Antibody Fv designs against a Pacificibacter barrel domain protein

The target was the Stress responsive A/B Barrel Domain protein from Pacificibacter.

Target sequence: MIIHSVYCAIRAETEQKKIDAVFAKLEKLVTVCDGLLSFQTGPNIDLEHKSQKFTHGFVMKFDSQSALEAYAVHPDHIAAGGDLVAICEGGGDGIMVFDLAV

Starting Fv, numbered sequentially along each chain: VH: QVQLQQPGAELVKPGASVRLSCKASGYTSTFYINYWVRQRPGQGLQSIGGIIPLNGNTNFNERFKTKATLTVDKSSSIAYLQLNSLTSEDSAVYYCTRRPVGFYSPDDEYWGQGTLVTVSA VL: DIQMTQTTSSLSASLGDRVTISCRASQDVDYYVNWYQQKPDGTVKLLIYYAGYLASGVSSRFSGSGSGTDYSLTIKNLEQEDIATYFCQQLLVTPLTFGGGTKLEIK

Here is the predicted structure of the unmutated complex.
């Protein structure tokens, strides 16, 4: 099982409806990508003040590394990923990814 | 440093086919898409299509769907563009490019120097 | 197809100048615009992505701006190595399309 965690530094001026649209695109991937088991997101409450610039994020679970690889090249993910990069401070530099094998 | 290596020139006859190569060196990532771009003399850049080596999936600009075939050899890190039924309209510089799939990072977009294809009788 | 128009095909400027190169899309492209530099030897390099983000290793003398259908590339403090042709590209819909290019010369 792979835990795919993504944290992003979304630009402060980004409208909430734009952020919601991007995350909705990402959530829909659960219905189209085989082996993508779950999508979770929520407010970053940052109790310890350790998040630095990374204001938002989501977590996906995959049943295998092969499922993660298929997701990464899926056309709908490429489109959603581009939308996410477009709203991040510094573009791709505003995205941090952890892929944990559990 | 990543480099995309292309042959400098190809001279071909009308009606023939040519296969252009693009060899990547200087890195180990396999998580990318290869795109091909044409530039006719005195004209702008024109997208041909792309291939994802991981799964072999291709996409094409409609105008090139029957003209072009895209393949990869993953073991050698070489991408290929085959052009069929060549005419003088196909005389151009052909660039290979590479960009990451997934969350796009500009640091990982690369361009080859181009191959000049000349179609002449 | 989305057409990208660079109405200025050639531009002359002096060392140290600030220049702005314009690009207009035939429809709203929602910041899905890249800018590329093509050197005289034919080599192509990404400068700006998603309208305003500077690519890594690119001088901060370059910047991008715009929205909707109108986008621009600005080069400040012109240097000799900036002699090139500059292309915009839309990446909102396939087929991806480039502008006709703007050739920059240093007088």
């Amino acid at each position: 099982m792979i835990i795919h965690s993504v944290y992003c530094a979304i630009r402060a001026e980004t409208e909430q409806k734009k952020i919601d649209a991007v995350f909705a695109k990402l959530e829909k991937l659960v219905t189209v990508c085989d082996g993508l088991l779950s999508f979770q997101t929520g407010p970053n409450i940052d109790l310890e003040h350790k998040s630095q610039k990374f204001t938002h994020g989501f977590v996906m679970k995959f049943d295998s590394q092969s499922a993660l690889e298929a997701y990464a090249v899926h056309p709908d993910h490429i489109a959603a990923g581009g939308d996410l990069v477009a709203i991040c401070e510094g573009g791709g530099d505003g995205i941090m990814v952890f892929d944990l094998a559990v | 440093q990543v480099q995309l290596q292309q042959p400098g020139a190809e001279l071909v006859k009308p009606g023939a086919s040519v296969r252009l190569s693009c060899k990547a060196s200087g890195y180990t990532s396999t998580f990318y898409i290869n795109y091909w771009v044409r530039q006719r003399p005195g004209q702008g850049l024109q997208s041909i299509g792309g291939i994802i080596p991981l799964n072999g999936n291709t996409n094409f600009n409609e105008r090139f769907k029957t003209k072009a075939t895209l393949t990869v050899d993953k073991s050698s890190s070489i991408a290929y563009l085959q052009l069929n039924s060549l005419t003088s309209e196909d005389s151009a510089v052909y660039y290979c490019t590479r960009r990451p799939v997934g969350f796009y990072s500009p640091d990982d977009e690369y361009w080859g120097q181009g191959t000049l294809v000349t179609v002449s009788a | 197809d989305i057409q990208m128009t660079q109405t200025t095909s050639s531009l002359s400027a002096s060392l140290g100048d600030r220049v702005t190169i314009s690009c207009r899309a035939s429809q709203d492209v929602d910041y899905y615009v890249n800018w590329y530099q093509q050197k005289p030897d034919g080599t192509v390099k990404l400068l700006i992505y998603y309208a305003g983000y500077l690519a890594s290793g690119v001088s901060s003398r370059f910047s991008g701006s715009g929205s909707g259908t109108d986008y621009s590339l600005t080069i400040k403090n012109l240097e000799q190595e900036d002699i090139a042709t500059y292309f915009c590209q839309q990446l909102l819909v396939t087929p991806l399309t480039f502008g006709g290019g703007t050739k920059l010369e240093i007088k």

All structures and binding outcomes here were computed, with no experimental measurements behind them.

The first design combined heavy N55→Y in CDR-H2 with light D30→S in CDR-L1. The starting Fv had no reliable placement on the target, so neither old residue had assignable contacts. Predicted affinity decreased. The placement remained uncertain and offered no explanation, and the starting Fv stayed as the template, the best design so far.

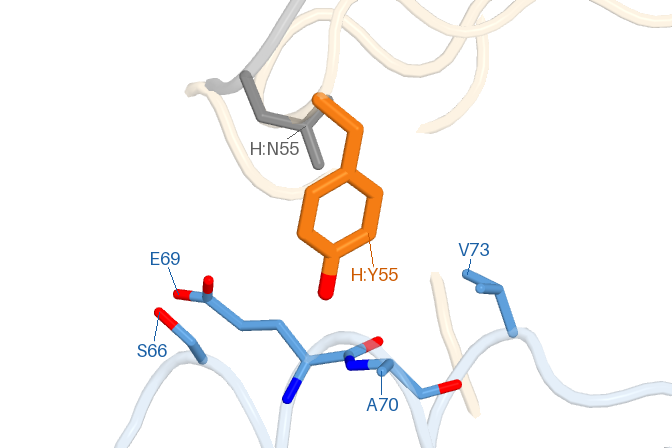
Heavy N55→Y near target E69, A70 and V73, with the old binder overlaid on the new pose, the old side chain gray, the new one orange and target residues blue. Dashes in these pictures mark polar contacts in a single prediction; the description keeps to bonds found in a majority of the models.

Design 2 made one mutation, light Y32→R, at a CDR-L1 tyrosine whose contacts were likewise unknown. It was predicted to be beneficial and became the template. The Fv now took a defined pose, with light R32 forming a salt bridge to D83 on a target helix. Pairing the two charges probably helped fix the orientation.

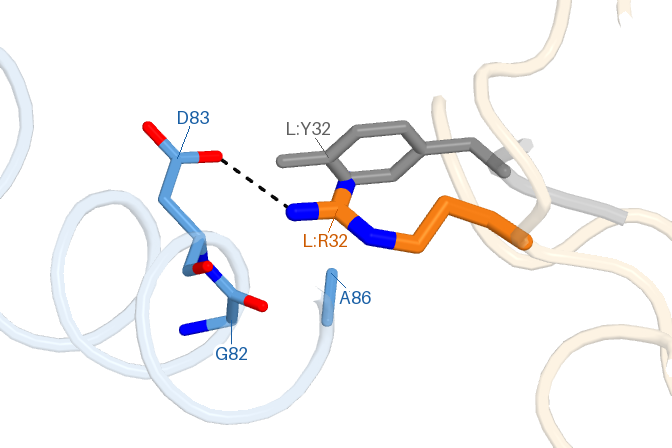
Light Y32→R beside target G82, D83 and A86.

Design 3 paired heavy Y104→G in CDR-H3 with light Y53→R in CDR-L2. Heavy Y104 had grazed target V85 and G92, while light Y53 had hydrogen-bonded to target R11 and the C88 backbone and rested on G90 and G91. Predicted affinity fell sharply, and the pose became uncertain. Arginine may have been repelled by target R11, or glycine may have loosened CDR-H3.

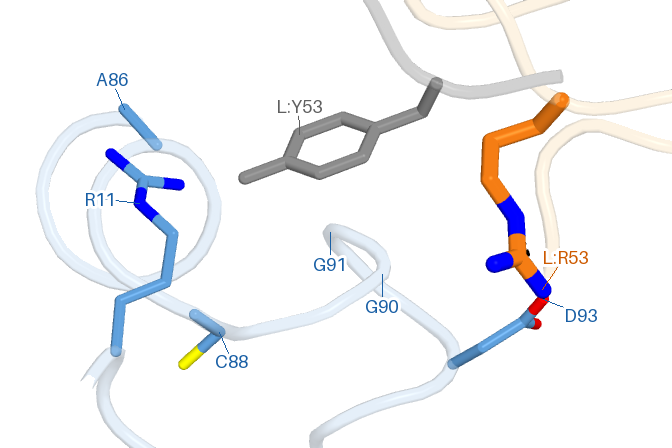
Light Y53→R with target R11, C88, G90 and G91.

Design 4 carried heavy N55→W, F103→L and Y104→D, plus light D30→E. Heavy F103 had nestled among target V6, G81, L84, V85, I95 and V97. Heavy N55 had brushed target V73, heavy Y104 had brushed V85 and G92, and light D30 had formed a salt bridge with target K18. The set was expected to hurt. No dependable pose remained. Losing a ring and adding a charge near a hydrophobic patch was a plausible cause, though no mutation was isolated.

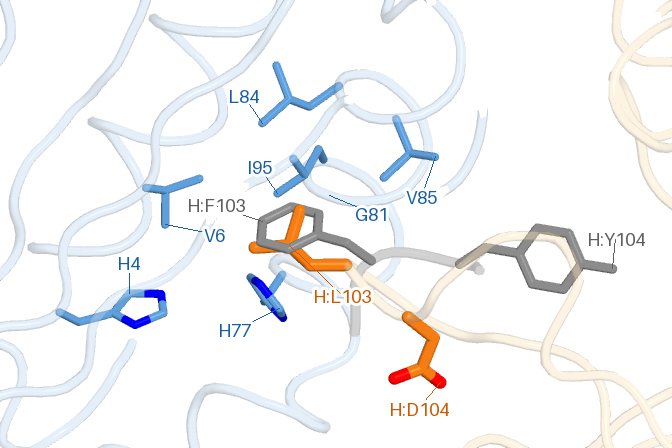
Heavy F103→L and Y104→D near target V6, G81, L84, V85 and I95.

Next came heavy V101→K and light R32→H. The valine, in CDR-H3, had lain against target V73 and I78, and the arginine had paired with target D83. This design was expected to be a much weaker binder and could not be placed reliably. Histidine, shorter and mostly neutral, probably could not maintain the salt bridge, and lysine may have suited the nonpolar contact poorly.

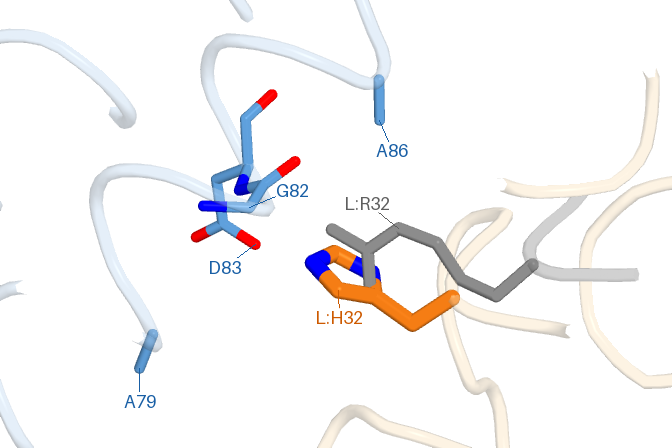
Light R32→H beside target A79, G82, D83 and A86.

Design 6 changed only the partner of target D83, through light R32→W. The mutation was predicted to be strongly deleterious. The defined pose disappeared, suggesting that aromatic bulk could not stand in for a positive charge here.

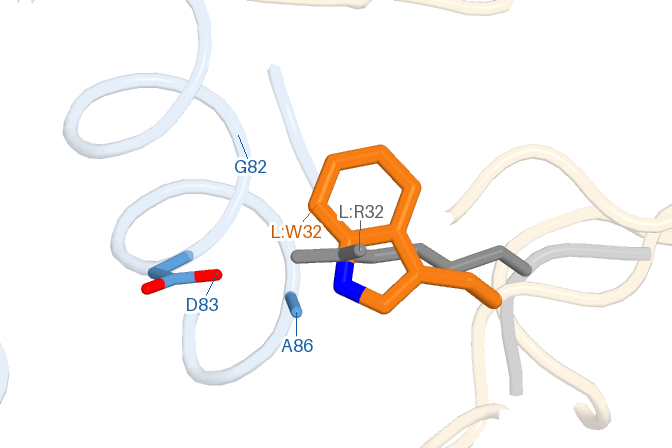
Light R32→W with target G82, D83 and A86.

Design 7 introduced heavy N55→L, at the edge of target V73, and light Y53→N, where the tyrosine had engaged target R11, C88, G90 and G91. Predicted affinity decreased. Heavy L55 settled against target V73, while light N53 touched target G90 and hydrogen-bonded to the G91 backbone. These contacts apparently did not make up for removing a broad ring from the target's glycine-rich loop, although the leucine could also have contributed.

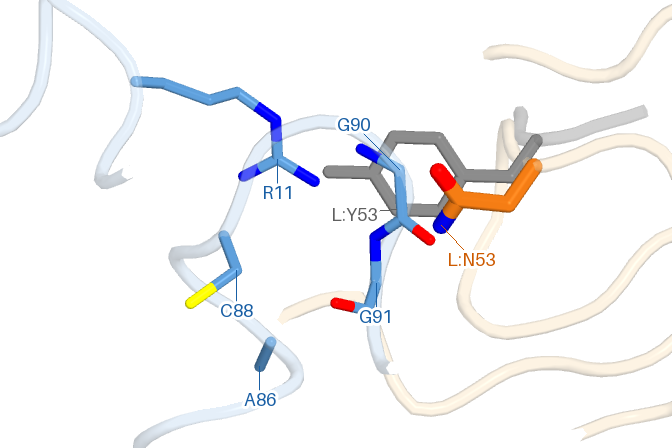
Light Y53→N near target R11, C88, G90 and G91.

In design 8, heavy L54→G removed a CDR-H2 side chain that had leaned on target E69 and V73, and light R32→F replaced the arginine paired with target D83. The pair was predicted to be very harmful, leaving no trustworthy pose. As with tryptophan, the missing salt bridge was a likely cause, perhaps compounded by the lost leucine packing.

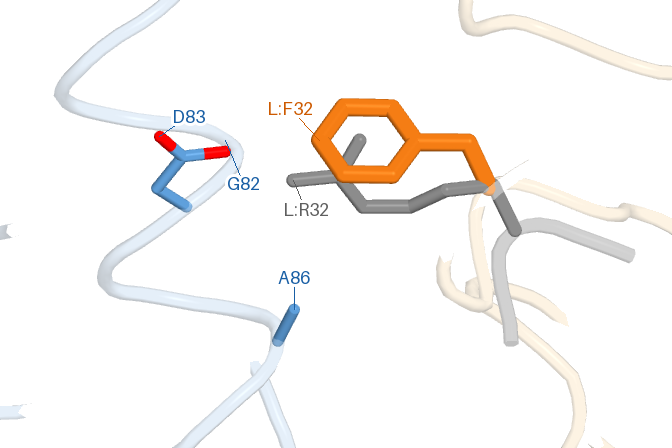
Light R32→F beside target G82, D83 and A86.

Design 9 was light Y53→F alone, taking the hydroxyl from the tyrosine that had hydrogen-bonded to target R11 and C88 and covered G90 and G91. Predicted affinity increased, and this became the template. Light F53 lay across target A86, G90 and G91 without those hydrogen bonds. Light R32 gained a hydrogen bond to the target A79 backbone, while light D30 lost its salt bridge to target K18. Glycines leave the backbone open to a flat ring, and that fit seemed to matter more than the hydroxyl.

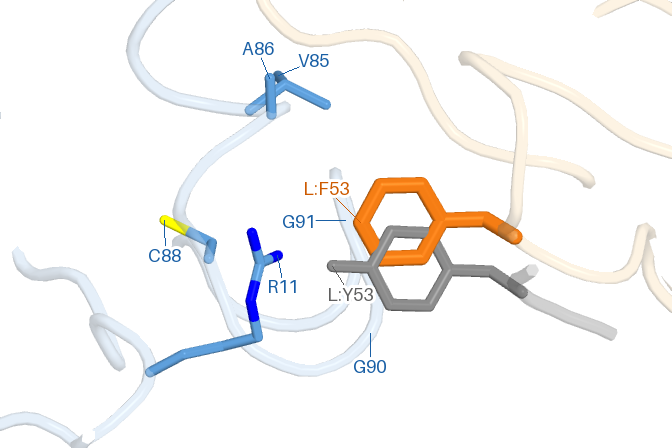
Light Y53→F with target R11, A86, C88, G90 and G91.

Design 10 altered CDR-H3 with heavy Y104→V and P106→Q. The tyrosine had skimmed target V85 and G92, and the proline had sat against target D93. The pair was predicted to be neutral and was not kept. Neither new residue held a lasting contact, which suggested that the old contacts had contributed little.

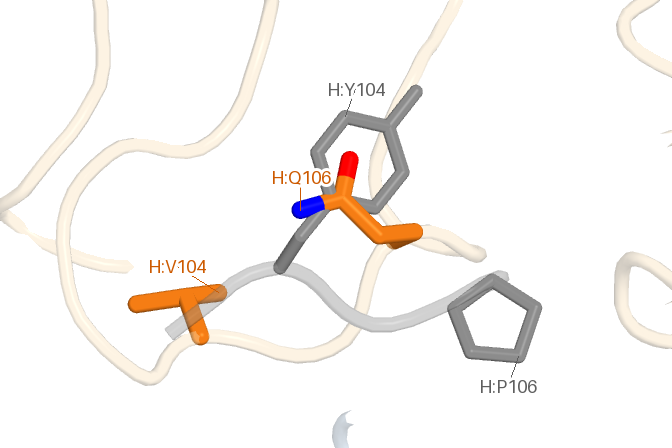
Heavy Y104→V and P106→Q, with the old binder overlaid on the new pose.

Design 11 combined light Y31→N, at a position without persistent target contact, and light Y49→L, at a framework tyrosine hydrogen-bonded to the target G90 backbone. Predicted affinity was essentially unchanged, and the template stood. Neither replacement engaged the target steadily, and light R32 lost its bond to target A79. Both backbone hydrogen bonds therefore appeared dispensable.

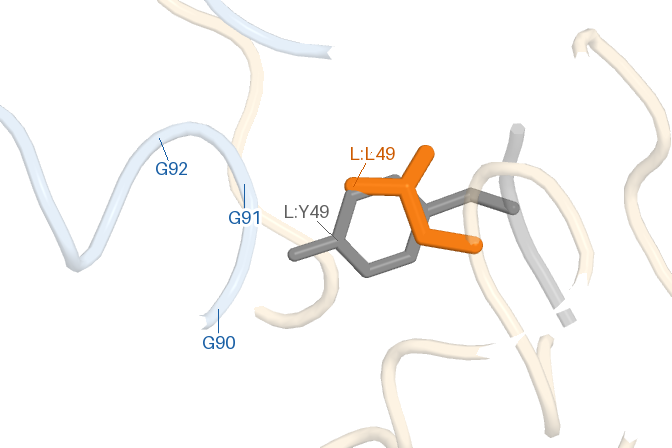
Light Y49→L near target G90, G91 and G92.

Design 12 brought together heavy G102→T and light Y31→K, Y49→R and F53→R. Heavy G102 had just reached target H77 and I78. Light Y31 had no regular partner, light Y49 had bonded to the target G90 backbone, and light F53 had covered target A86, G90 and G91. The combination was expected to hurt badly, and its pose was unresolved. Arginine again displaced the ring at light 53, a reasonable suspect, but the other added charges or crowding at heavy 102 could also have been responsible.

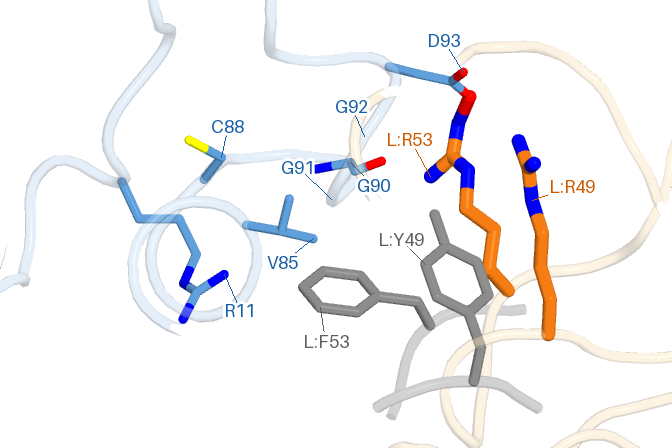
Light F53→R and Y49→R with target R11, V85, G90, G91, G92 and D93.

Design 13 made heavy P106→F, where proline had contacted target D93, and light G52→I, where glycine had no stable contact. It was expected to be a stronger binder and became the template. Heavy F106 packed against target G82 and V85, and light I52 grazed target R11. CDR-H3 also rearranged: heavy Y104 gained packing against target G81, L84 and V85, while heavy F103 withdrew from V6, G81 and L84. Broader nonpolar coverage of the helix may have helped, though neither mutation was tested alone.

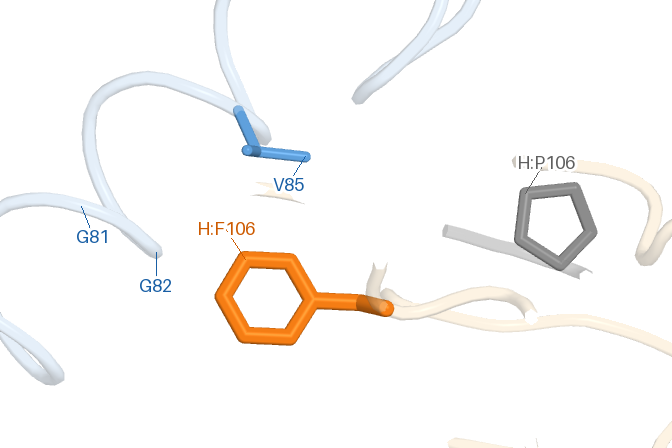
Heavy P106→F near target G81, G82 and V85, with the old binder overlaid on the new pose.

Design 14, heavy T30→P, changed a CDR-H1 residue with no sustained target contact. It was predicted to be harmless but brought no gain and was dropped. The proline also stayed out of the interface, and new packing of heavy N55 against target V73 made no evident difference.

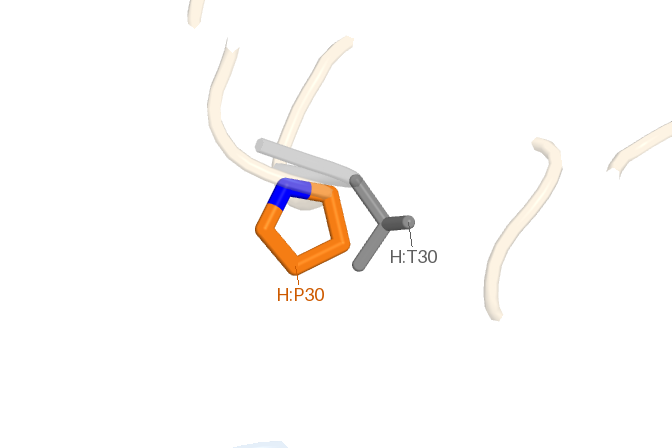
Heavy T30→P, with no target residue near enough to draw.

Design 15 was light R32→L. In this template the arginine had bonded to the target A79 backbone, rested on G82 and paired with D83. The mutation was predicted to be deleterious. Leucine held none of these contacts, consistent with a need for both reach and positive charge.

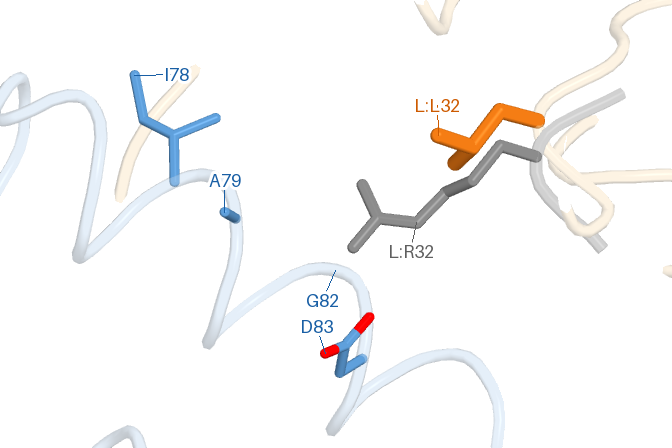
Light R32→L beside target I78, A79, G82 and D83.

Design 16 combined heavy F31→L and Y104→S with light Y31→G and L91→V. Heavy F31 had touched target E69 and A72, and heavy Y104 had come to sit among target V6, G81, L84, V85, I95 and V97. Neither light residue had a steady contact. Predicted affinity increased, and all four mutations entered the template. Heavy L31 retained the E69 and A72 contacts, and heavy S104 only brushed target G92. Heavy F103 regained target V6 and G81 and reached F58, while heavy F106 lost target G82 and light R32 lost its bond to target A79. The small serine may have freed the hydrophobic pocket for heavy F103, but its share of the gain could not be separated.

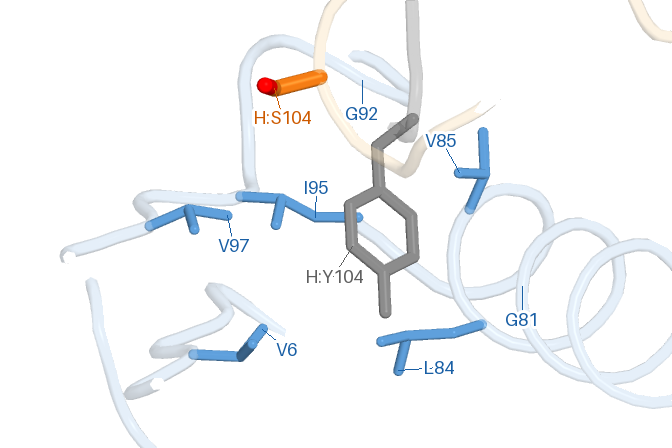
Heavy Y104→S with target V6, G81, L84, V85, G92, I95 and V97.

Design 17 made heavy P53→V at a CDR-H2 position with no consistent target contact. Predicted affinity stayed about level, and the template was retained. Valine also found no partner, which probably explained the indifference.

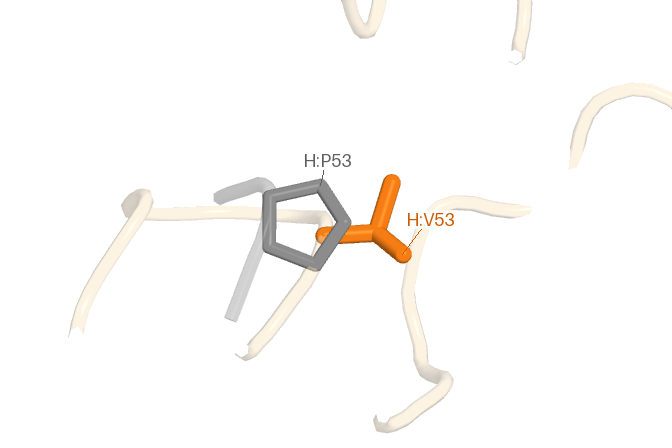
Heavy P53→V, with no target residue within drawing range.

Design 16 was the best overall, with a confidently modelled interface and predicted binding far stronger than that of the starting Fv. It carried heavy F31→L, Y104→S and P106→F, and light Y31→G, Y32→R, G52→I, Y53→F and L91→V.

Final sequence: VH: QVQLQQPGAELVKPGASVRLSCKASGYTSTLYINYWVRQRPGQGLQSIGGIIPLNGNTNFNERFKTKATLTVDKSSSIAYLQLNSLTSEDSAVYYCTRRPVGFSSFDDEYWGQGTLVTVSA VL: DIQMTQTTSSLSASLGDRVTISCRASQDVDGRVNWYQQKPDGTVKLLIYYAIFLASGVSSRFSGSGSGTDYSLTIKNLEQEDIATYFCQQVLVTPLTFGGGTKLEIK

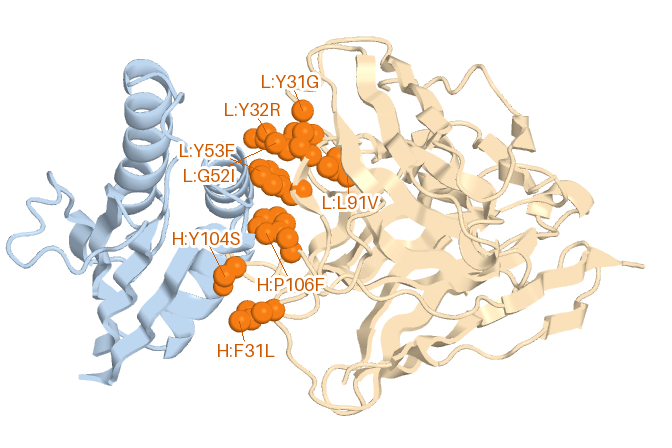
The final complex, with the target pale blue, the binder pale orange and side chains that differ from the start as orange spheres.

Against this target, the predictions most clearly favored arginine at light 32, paired with target D83, and phenylalanine at light 53, lying over target A86, G90 and G91. Single mutations supported both. Less directly, they favored an aromatic ring at heavy 103 in the pocket of target V6, F58, G81, L84 and I95, with a small neighbor at heavy 104 and phenylalanine at heavy 106 against target V85. In the final model, nonpolar heavy L31, I52, L54 and V101 covered the helical surface formed by target E69, A72, V73 and I78. Light Y50 lay against target G82, V85 and A86, and light Y49 hydrogen-bonded to the target G92 backbone.

The predictions argued against aromatic or aliphatic replacements at light 32. On evidence from combined mutations only, they also disfavored arginine or asparagine at light 53, glycine at heavy 54, loss of the ring at heavy 103, and charged side chains at heavy 101 or 104, beside the target's nonpolar surfaces.